# Reading a minibinder interface with chorismate mutase

The starting design is a 94-residue minibinder that rests its second and third helices against chorismate mutase from a Candidatus Bathyarchaeota archaeon. All structures here, and all gains, losses and ties in binding, are computed estimates rather than measurements.

Target sequence: MSEKTEIEEIRKQLEKVTLEIFNLCEKRLQLSKKIGELKANAGMPIENAQVEQSLKNKVLEKCRKQGLDENFSLNLLQLLLEESKRVQRDIIKSRR

Starting binder sequence: DEERKRRIARELEKLLAEFKEKRALFEAEADKLSEETQEFFRKNFAENIRIIERALERAKRGELTPEALEFILAEMRYDFKAMRELMRQNGLPS

This is the structural model for those sequences.
Amino acid sequence: MSEKTEIEEIRKQLEKVTLEIFNLCEKRLQLSKKIGELKANAGMPIENAQVEQSLKNKVLEKCRKQGLDENFSLNLLQLLLEESKRVQRDIIKSRR
Amino acid sequence: DEERKRRIARELEKLLAEFKEKRALFEAEADKLSEETQEFFRKNFAENIRIIERALERAKRGELTPEALEFILAEMRYDFKAMRELMRQNGLPS
């Protein structure tokens, strides 16, 4: 296999994996919207610090096993949590 | 539907007792934790207990559908599991 062909295949896989990450982000937001609707119907609060801390710890454990950088992983998790809470707040505000 | 609501309410009362039991275990050993960690646990125990107590009161008043009450039970069970994990990770009886 030529070096050019190998590089092209690597770039193709990188693009594929990158887009798969965004597909998972969308799926995660859809789940967050469903949870937000249920919480609004039940009159429950959005914030859940103990669940967030528990998830953070699970992510850190996964990072240790896989060798993924912890700071990068926690930053990514923070972005996901913030976006989920933003979407859930919007759902609650839109209810009458 | 009344039978379903009563079953769920009994499960919530049972879970409330479990939260209170774990709170007592936490308080008995809280001194070994940092002030920040103590405040974290106290705040979250109080919030979880308040949510369950409010849910039970709303159920008595007929203010909750069986579906809403079931969702609350499921959410509070999930919260309890997370609390137990955090207690274990902090060297507390869980």

At one end of the interface, binder Ala68, Phe71 and Ile72 cover a largely nonpolar patch around target Ala42 and Met44. In the middle, binder Phe40, Asn44, Asn48, Asp79 and Leu86 surround target Gln50. At the other end, binder Glu85 and Gln89 reach polar side chains along a target helix.

Every mutation below is in the binder. Each trial is compared with the working design, the best so far, and only improvements are carried forward.

## Trial 1

Binder Phe19, in helix 1, has no lasting target contact, while Tyr78 rests on target Val51. Is p.Phe19Leu with p.Tyr78Asn an improvement or a regression?

Prediction: Neither; it performs about on par and is not kept. Binder Asn78 only grazes target Val51. Binder Asp79 loses a backbone hydrogen bond to target Gln50, but it and binder Ala82 now pack there. The aromatic ring seems dispensable in this setting.

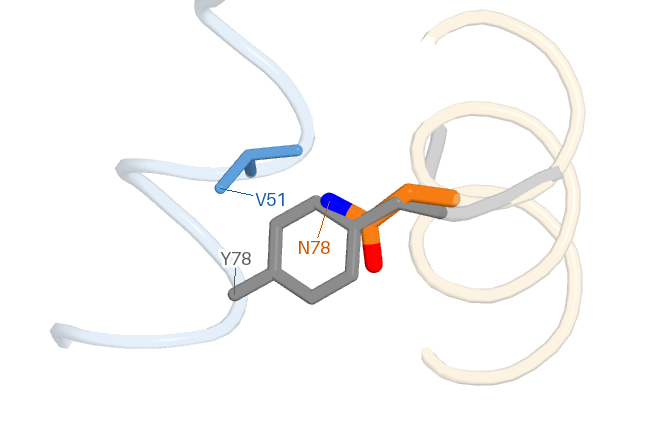
The p.Tyr78Asn site beside target Val51, with the old side chain gray, the new one orange and the target blue. These views use one predicted model apiece and draw its polar contacts as dashes; only those that persist from model to model count as bonds in the text.

## Trial 2

Binder Phe40 lies against target Ala49, Gln50 and Gln53. Binder Glu85 hydrogen-bonds to target Ser54 and forms a salt bridge with target Lys58. If only improvements are worth keeping, does p.Phe40Gln with p.Glu85Leu qualify?

Prediction: It doesn't; modelled binding goes down. Binder Gln40 finds no steady partner, and Leu85 cannot make glutamate's polar bonds. Either loss could explain the decline, which new contacts from binder Arg54 and Met83 do not offset.

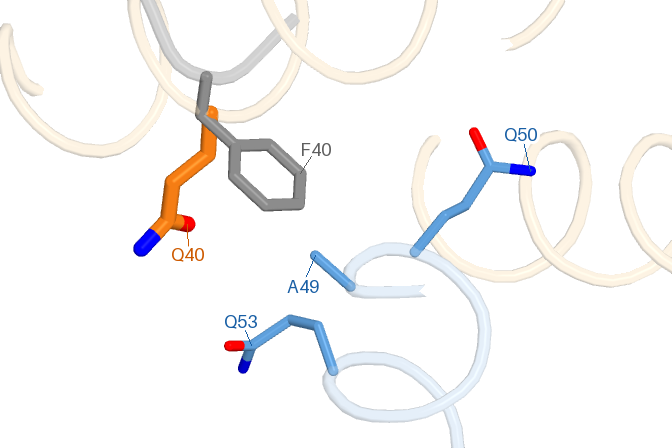
The p.Phe40Gln site with target Ala49, Gln50 and Gln53.

## Trial 3

Binder Phe71 spans target Leu38, Lys39, Ala42 and Met44, and binder Ala82 touches target Val51. Is p.Phe71Leu with p.Ala82Asn enhancing, neutral or detrimental?

Prediction: Detrimental to computed affinity. The smaller leucine reaches only target Leu38 and Ala42. Binder Asn82 hydrogen-bonds to target Ser54, while binder Glu85 loses its bond there and its salt bridge. Thinner nonpolar cover and competition for the serine are both plausible causes.

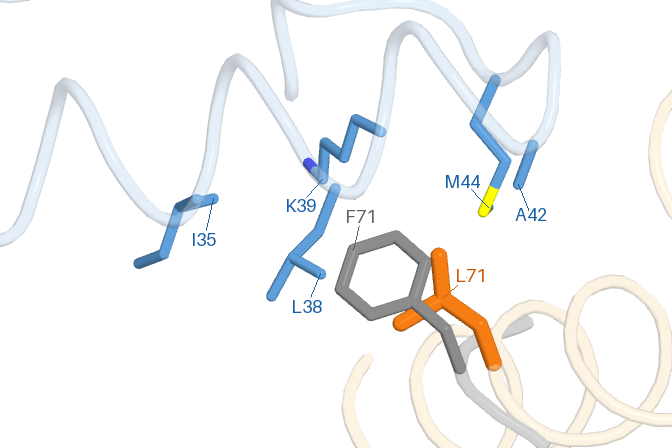
The p.Phe71Leu site with target Ile35, Leu38, Lys39, Ala42 and Met44.

## Trial 4

Binder Asn44 leans on target Gln50, and binder Ile72 on target Ala42 and Met44. How would binding shift with p.Asn44Asp and p.Ile72Leu?

Prediction: It would likely weaken. Both replacements keep their partners, so local contacts explain little. Farther off, binder Asp79 loses its backbone hydrogen bond and Glu85 its salt bridge, perhaps because the added charge or altered branching shifts the fit.

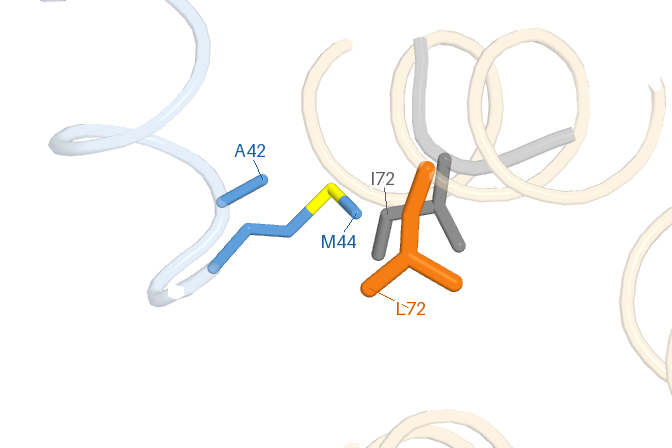
The p.Ile72Leu site with target Ala42 and Met44.

## Trial 5

Binder Ile72 contacts target Ala42 and Met44, while binder Leu86 sits against target Gln50 and Gln53. Is p.Ile72Val with p.Leu86Ser an improvement or a regression?

Prediction: A regression in expected binding. Valine retains only target Met44, and serine makes no stable contact. Binder Glu85 also loses its polar bonds, although Arg54 and Met83 gain contacts. Shortening two nonpolar side chains probably loosens the packing.

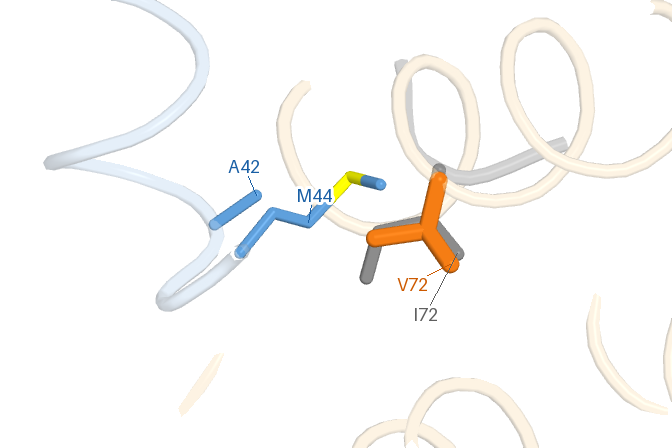
The p.Ile72Val site with target Ala42 and Met44.

## Trial 6

Binder Phe71 covers the patch around target Met44, and binder Glu85 bonds to target Ser54 and Lys58. With room only for improvements, does p.Phe71Trp with p.Glu85Ala qualify?

Prediction: It doesn't; computed binding falls. Tryptophan keeps phenylalanine's partners, but alanine merely brushes target Ser54. Despite some gains elsewhere, binder Ala68 also leaves target Ala42. The cost may come from the missing carboxylate, the bulkier ring or both.

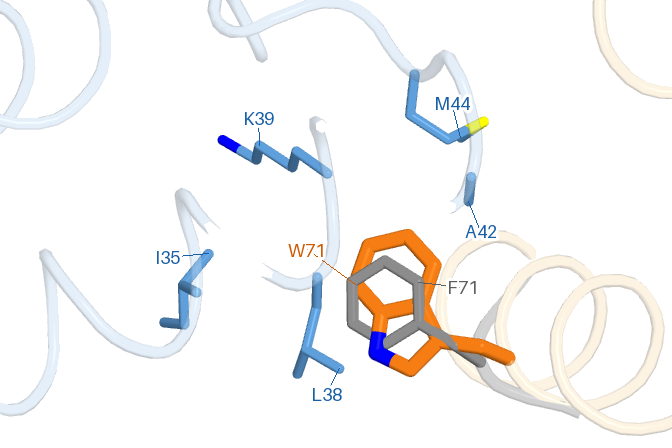
The p.Phe71Trp site with target Ile35, Leu38, Lys39, Ala42 and Met44.

## Trial 7

Binder Leu15, in helix 1, has no steady target partner, while Gln89 touches and hydrogen-bonds to target Asn57. Is p.Leu15Val with p.Gln89Asn enhancing, neutral or detrimental?

Prediction: Enhancing for modelled affinity, so both mutations join the working design. Binder Val15 stays off the interface, Asn89 scarcely reaches target Asn57, and binder Ala82 gains packing against target Gln50. Helix 3 may settle more comfortably, but the contacts do not clearly explain the gain, and neither mutation can take sole credit.

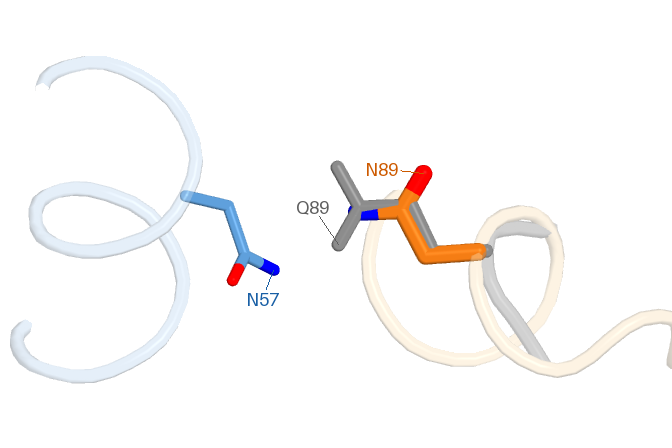
The p.Gln89Asn site with target Asn57.

## Trial 8

Binder Phe40 now rests on target Ala49 and Gln50, and binder Glu47 skims target Pro45. How would binding shift with p.Phe40Tyr and p.Glu47Asp?

Prediction: It would likely weaken sharply. Tyrosine touches target Ala49 and hydrogen-bonds to its backbone, but leaves target Gln50. Binder Asp47 has no lasting contact. Accommodating the hydroxyl may pull the ring from a better position, though the aspartate could contribute too.

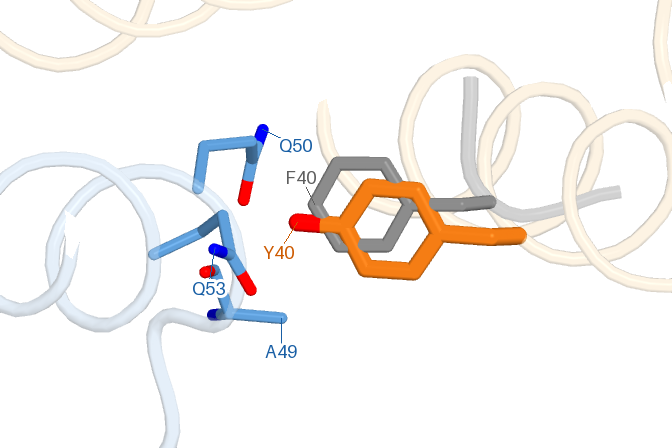
The p.Phe40Tyr site with target Ala49, Gln50 and Gln53.

## Trial 9

Binder Asn44, in helix 2, sits against target Gln50. Is p.Asn44His alone an improvement or a regression?

Prediction: A large regression in computed binding. Histidine lies against target Ala49 instead of Gln50. This single mutation shows that the position is sensitive, probably because a ring fits poorly where the compact amide sits.

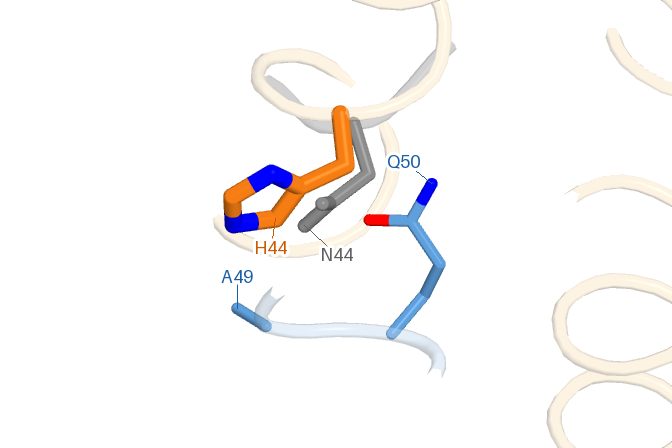
The p.Asn44His site with target Ala49 and Gln50.

## Trial 10

Binder Phe71 covers target Leu38, Lys39, Ala42 and Met44, and binder Leu86 meets target Gln50 and Gln53. Does p.Phe71Ala with p.Leu86Ala qualify as an improvement?

Prediction: It doesn't; expected binding drops steeply. The binder cannot be placed reliably on the target, so its new contacts are unknown. Cutting both side chains to methyl groups presumably removes too much nonpolar surface.

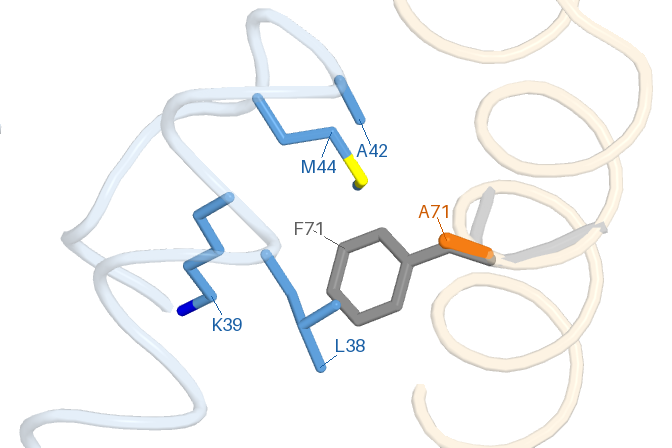
The p.Phe71Ala site, with the variant overlaid on the earlier design's pose, beside target Leu38, Lys39, Ala42 and Met44.

## Trial 11

Binder Phe19 makes no sustained contact with the target. Is p.Phe19Gln enhancing, neutral or detrimental?

Prediction: About neutral for computed affinity, so the working design stands. Glutamine also stays off the target, and binder Ala82 loses its contact with target Gln50 at little apparent cost. Together with trial 1, this suggests a tolerant position.

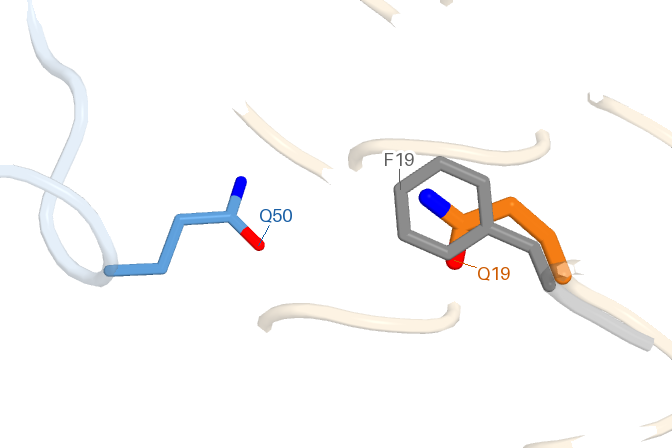
The p.Phe19Gln site, shown with target Gln50.

## Trial 12

Binder Ala24, in helix 1, and Ala59, in helix 2, both lack steady target contacts. How would binding shift with p.Ala24Gly and p.Ala59Lys?

Prediction: It would probably not shift, and neither mutation is kept. Glycine can destabilize a helix and lysine adds charge, but neither engages the target, which may be why they matter little.

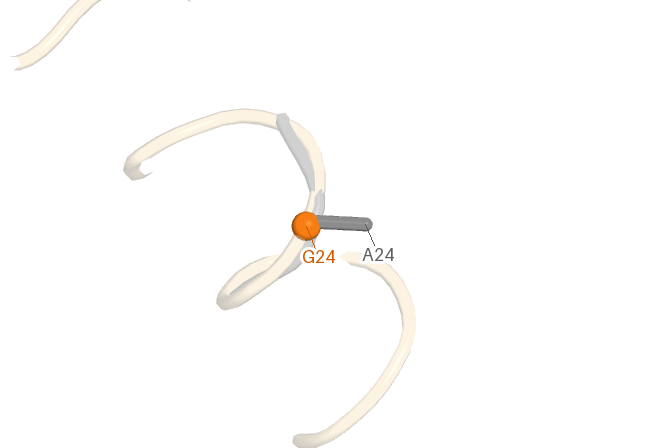
The p.Ala24Gly site, with no target residue near enough to draw.

## Trial 13

Binder Asp79, in helix 3, hydrogen-bonds to Asn48 in a target loop. Is p.Asp79Asn an improvement or a regression?

Prediction: An improvement in modelled binding, and it enters the working design. Asparagine keeps the hydrogen bond and adds packing against target Gln50, while binder Ile51 gains contact with target Met44. A neutral amide is generally easier to bury than a similarly sized carboxylate, which may explain the benefit.

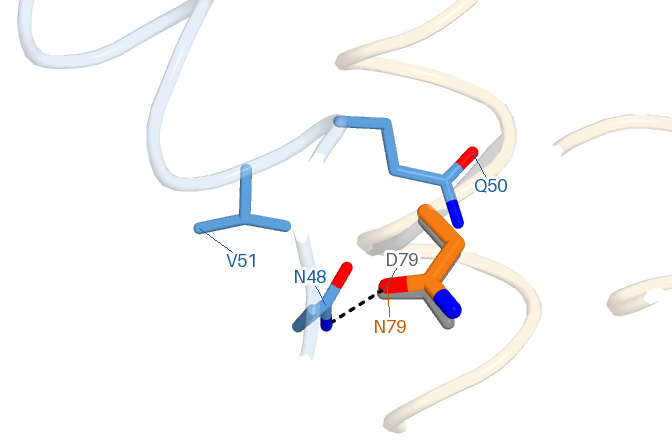
The p.Asp79Asn site with target Asn48, Gln50 and Val51.

## Trial 14

Binder Leu64, in a loop, grazes target Ala42, and binder Glu85 hydrogen-bonds to target Ser54. If only gains count, does p.Leu64Arg with p.Glu85Asn qualify?

Prediction: It doesn't; computed binding falls a long way. Arginine remains marginal, and asparagine seems too short to keep the bond to target Ser54. Binder Arg58 also loses its hydrogen bond to the backbone of target Ala42, so both ends of the interface may suffer.

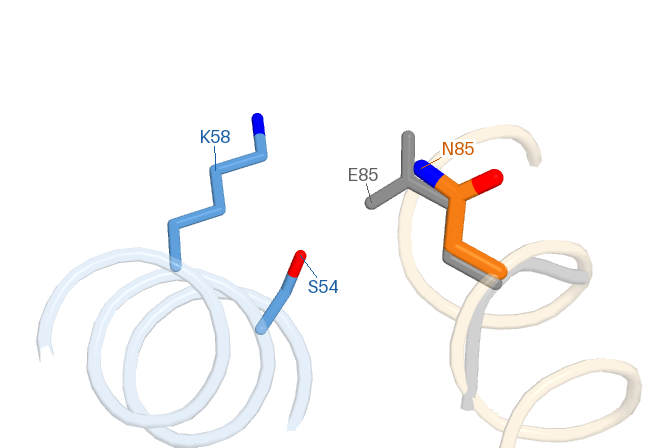
The p.Glu85Asn site with target Ser54 and Lys58.

## Trial 15

Binder Ala68 and Ile72 both touch target Ala42, and the isoleucine also reaches target Met44. Is p.Ala68Phe with p.Ile72Val enhancing, neutral or detrimental?

Prediction: Strongly detrimental to expected affinity. No dependable bound arrangement emerges. A phenyl ring may crowd a spot where alanine fits closely, although the valine, also present in trial 5, could share the blame.

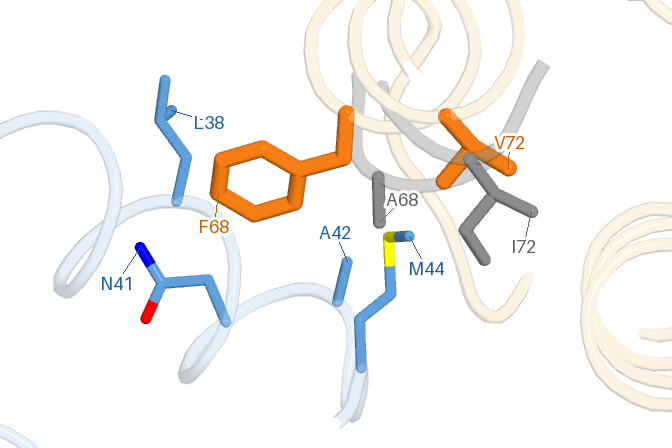
The p.Ala68Phe and p.Ile72Val sites with target Leu38, Asn41, Ala42 and Met44.

## Trial 16

Binder Asn44 contacts target Gln50, and binder Tyr78 contacts target Val51. How would binding shift with p.Asn44Tyr and p.Tyr78Asn?

Prediction: It would likely weaken greatly. The new tyrosine touches target Ala49 and Gln50, but binder Phe40 loses target Gln50 and Gln53. Binder Asn78 hardly reaches target Val51. Since p.Tyr78Asn is tolerated in trial 1, suspicion falls on the ring at binder position 44, which may displace its neighbor.

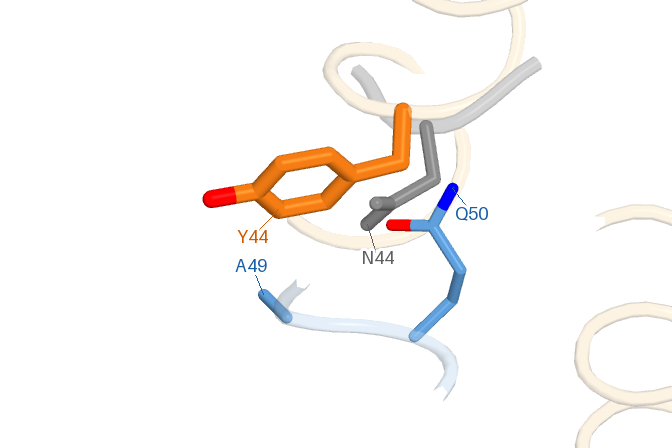
The p.Asn44Tyr site with target Ala49 and Gln50.

## Trial 17

In the working design, binder Glu75 lies against target Met44 and hydrogen-bonds to target Asn48. Is p.Glu75Tyr an improvement or a regression?

Prediction: A regression in modelled binding. Tyrosine preserves both interactions, so the contacts do not explain the result. Glutamate's charge or flexibility may suit this target loop better.

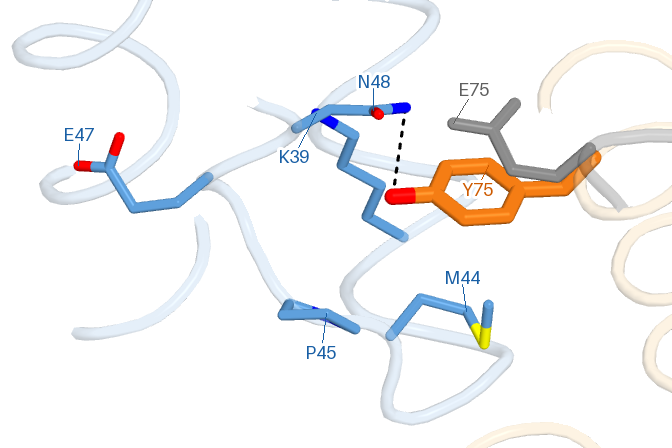
The p.Glu75Tyr site with target Lys39, Met44, Pro45, Glu47 and Asn48.

## Trial 18

Binder Ala68 sits on target Ala42, and binder Leu86 on target Gln50 and Gln53. Does p.Ala68Met with p.Leu86Gln earn a place in the working design?

Prediction: It doesn't; expected binding declines sharply. Methionine only brushes target Asn41, and glutamine retains just target Gln53. Binder Ile51 loses target Met44, and binder Asn79 loses target Gln50. Extra bulk at one site and polarity at the other may ease the surfaces apart.

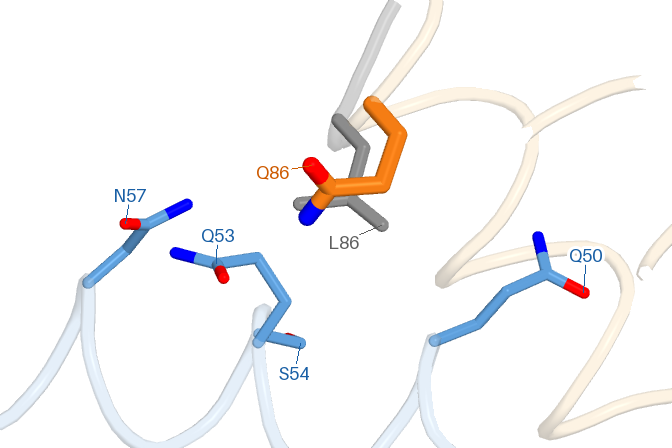
The p.Leu86Gln site with target Gln50, Gln53, Ser54 and Asn57.

## Trial 19

Binder Arg54, in helix 2, has no stable target contact, while binder Ala82 touches target Gln50 and Val51. Is p.Arg54Ser with p.Ala82Ile enhancing, neutral or detrimental?

Prediction: Enhancing for computed affinity, and both mutations are kept. Isoleucine holds alanine's partners and extends to target Ser54. The binder's new serine makes no steady contact, and binder Ile51 loses target Met44. Fuller packing against the target helix is the likeliest reason, though neither mutation is tested alone.

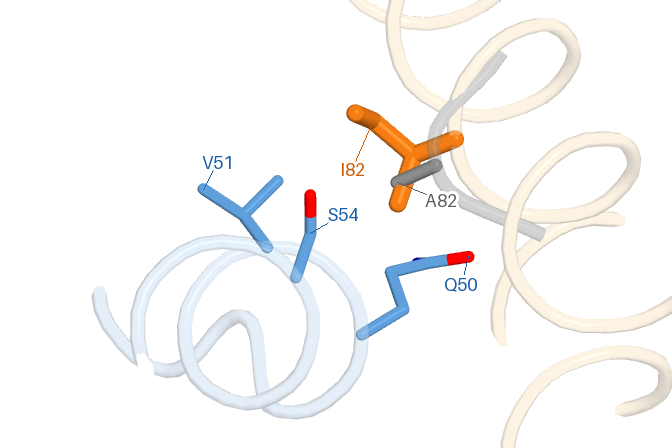
The p.Ala82Ile site with target Gln50, Val51 and Ser54.

## The final design

The best design overall carries p.Leu15Val, p.Arg54Ser, p.Asp79Asn, p.Ala82Ile and p.Gln89Asn. It is predicted to bind far better than the starting design, with a confidently modelled interface.

Final binder sequence: DEERKRRIARELEKVLAEFKEKRALFEAEADKLSEETQEFFRKNFAENIRIIESALERAKRGELTPEALEFILAEMRYNFKIMRELMRNNGLPS

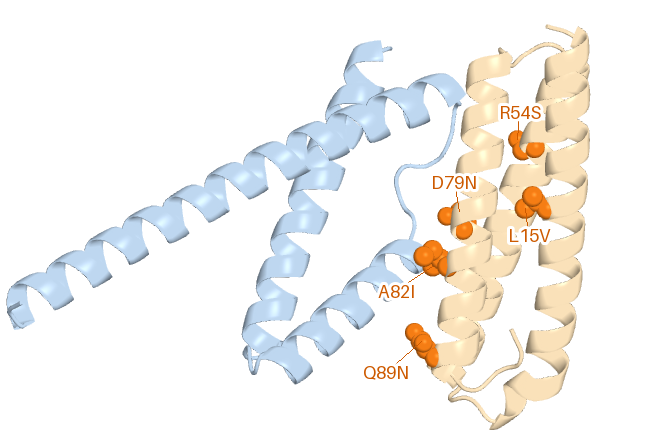
The whole final complex, with the target pale blue, the binder pale orange and side chains that differ from the start as orange spheres.

## What this target wants from a binder

The predictions favor a close, uncharged enclosure around target Gln50. Binder Phe40, Ile82, Met83 and Leu86 supply nonpolar packing, and binder Asn44, Asn48 and Asn79 supply compact amides. Single mutations give the clearest evidence, favoring asparagine over histidine at position 44 and over aspartate at 79.

Around target Ala42 and Met44, they favor a small alanine at binder position 68, phenylalanine at 71, isoleucine at 72 and glutamate at 75. Hydrogen bonds flank the interface, from binder Arg58 to the backbone of target Ala42 and from binder Glu85 to target Ser54. Much of this rests on paired mutations, so individual preferences are less certain.

Binder positions 19, 24 and 59, and probably 78, tolerate the changes tried. The predictions argue against rings at binder position 44, bulk at 68, tyrosine at 75, polar groups at 40 or 86, smaller side chains at 71, 72 or 86, and giving up the glutamate at 85.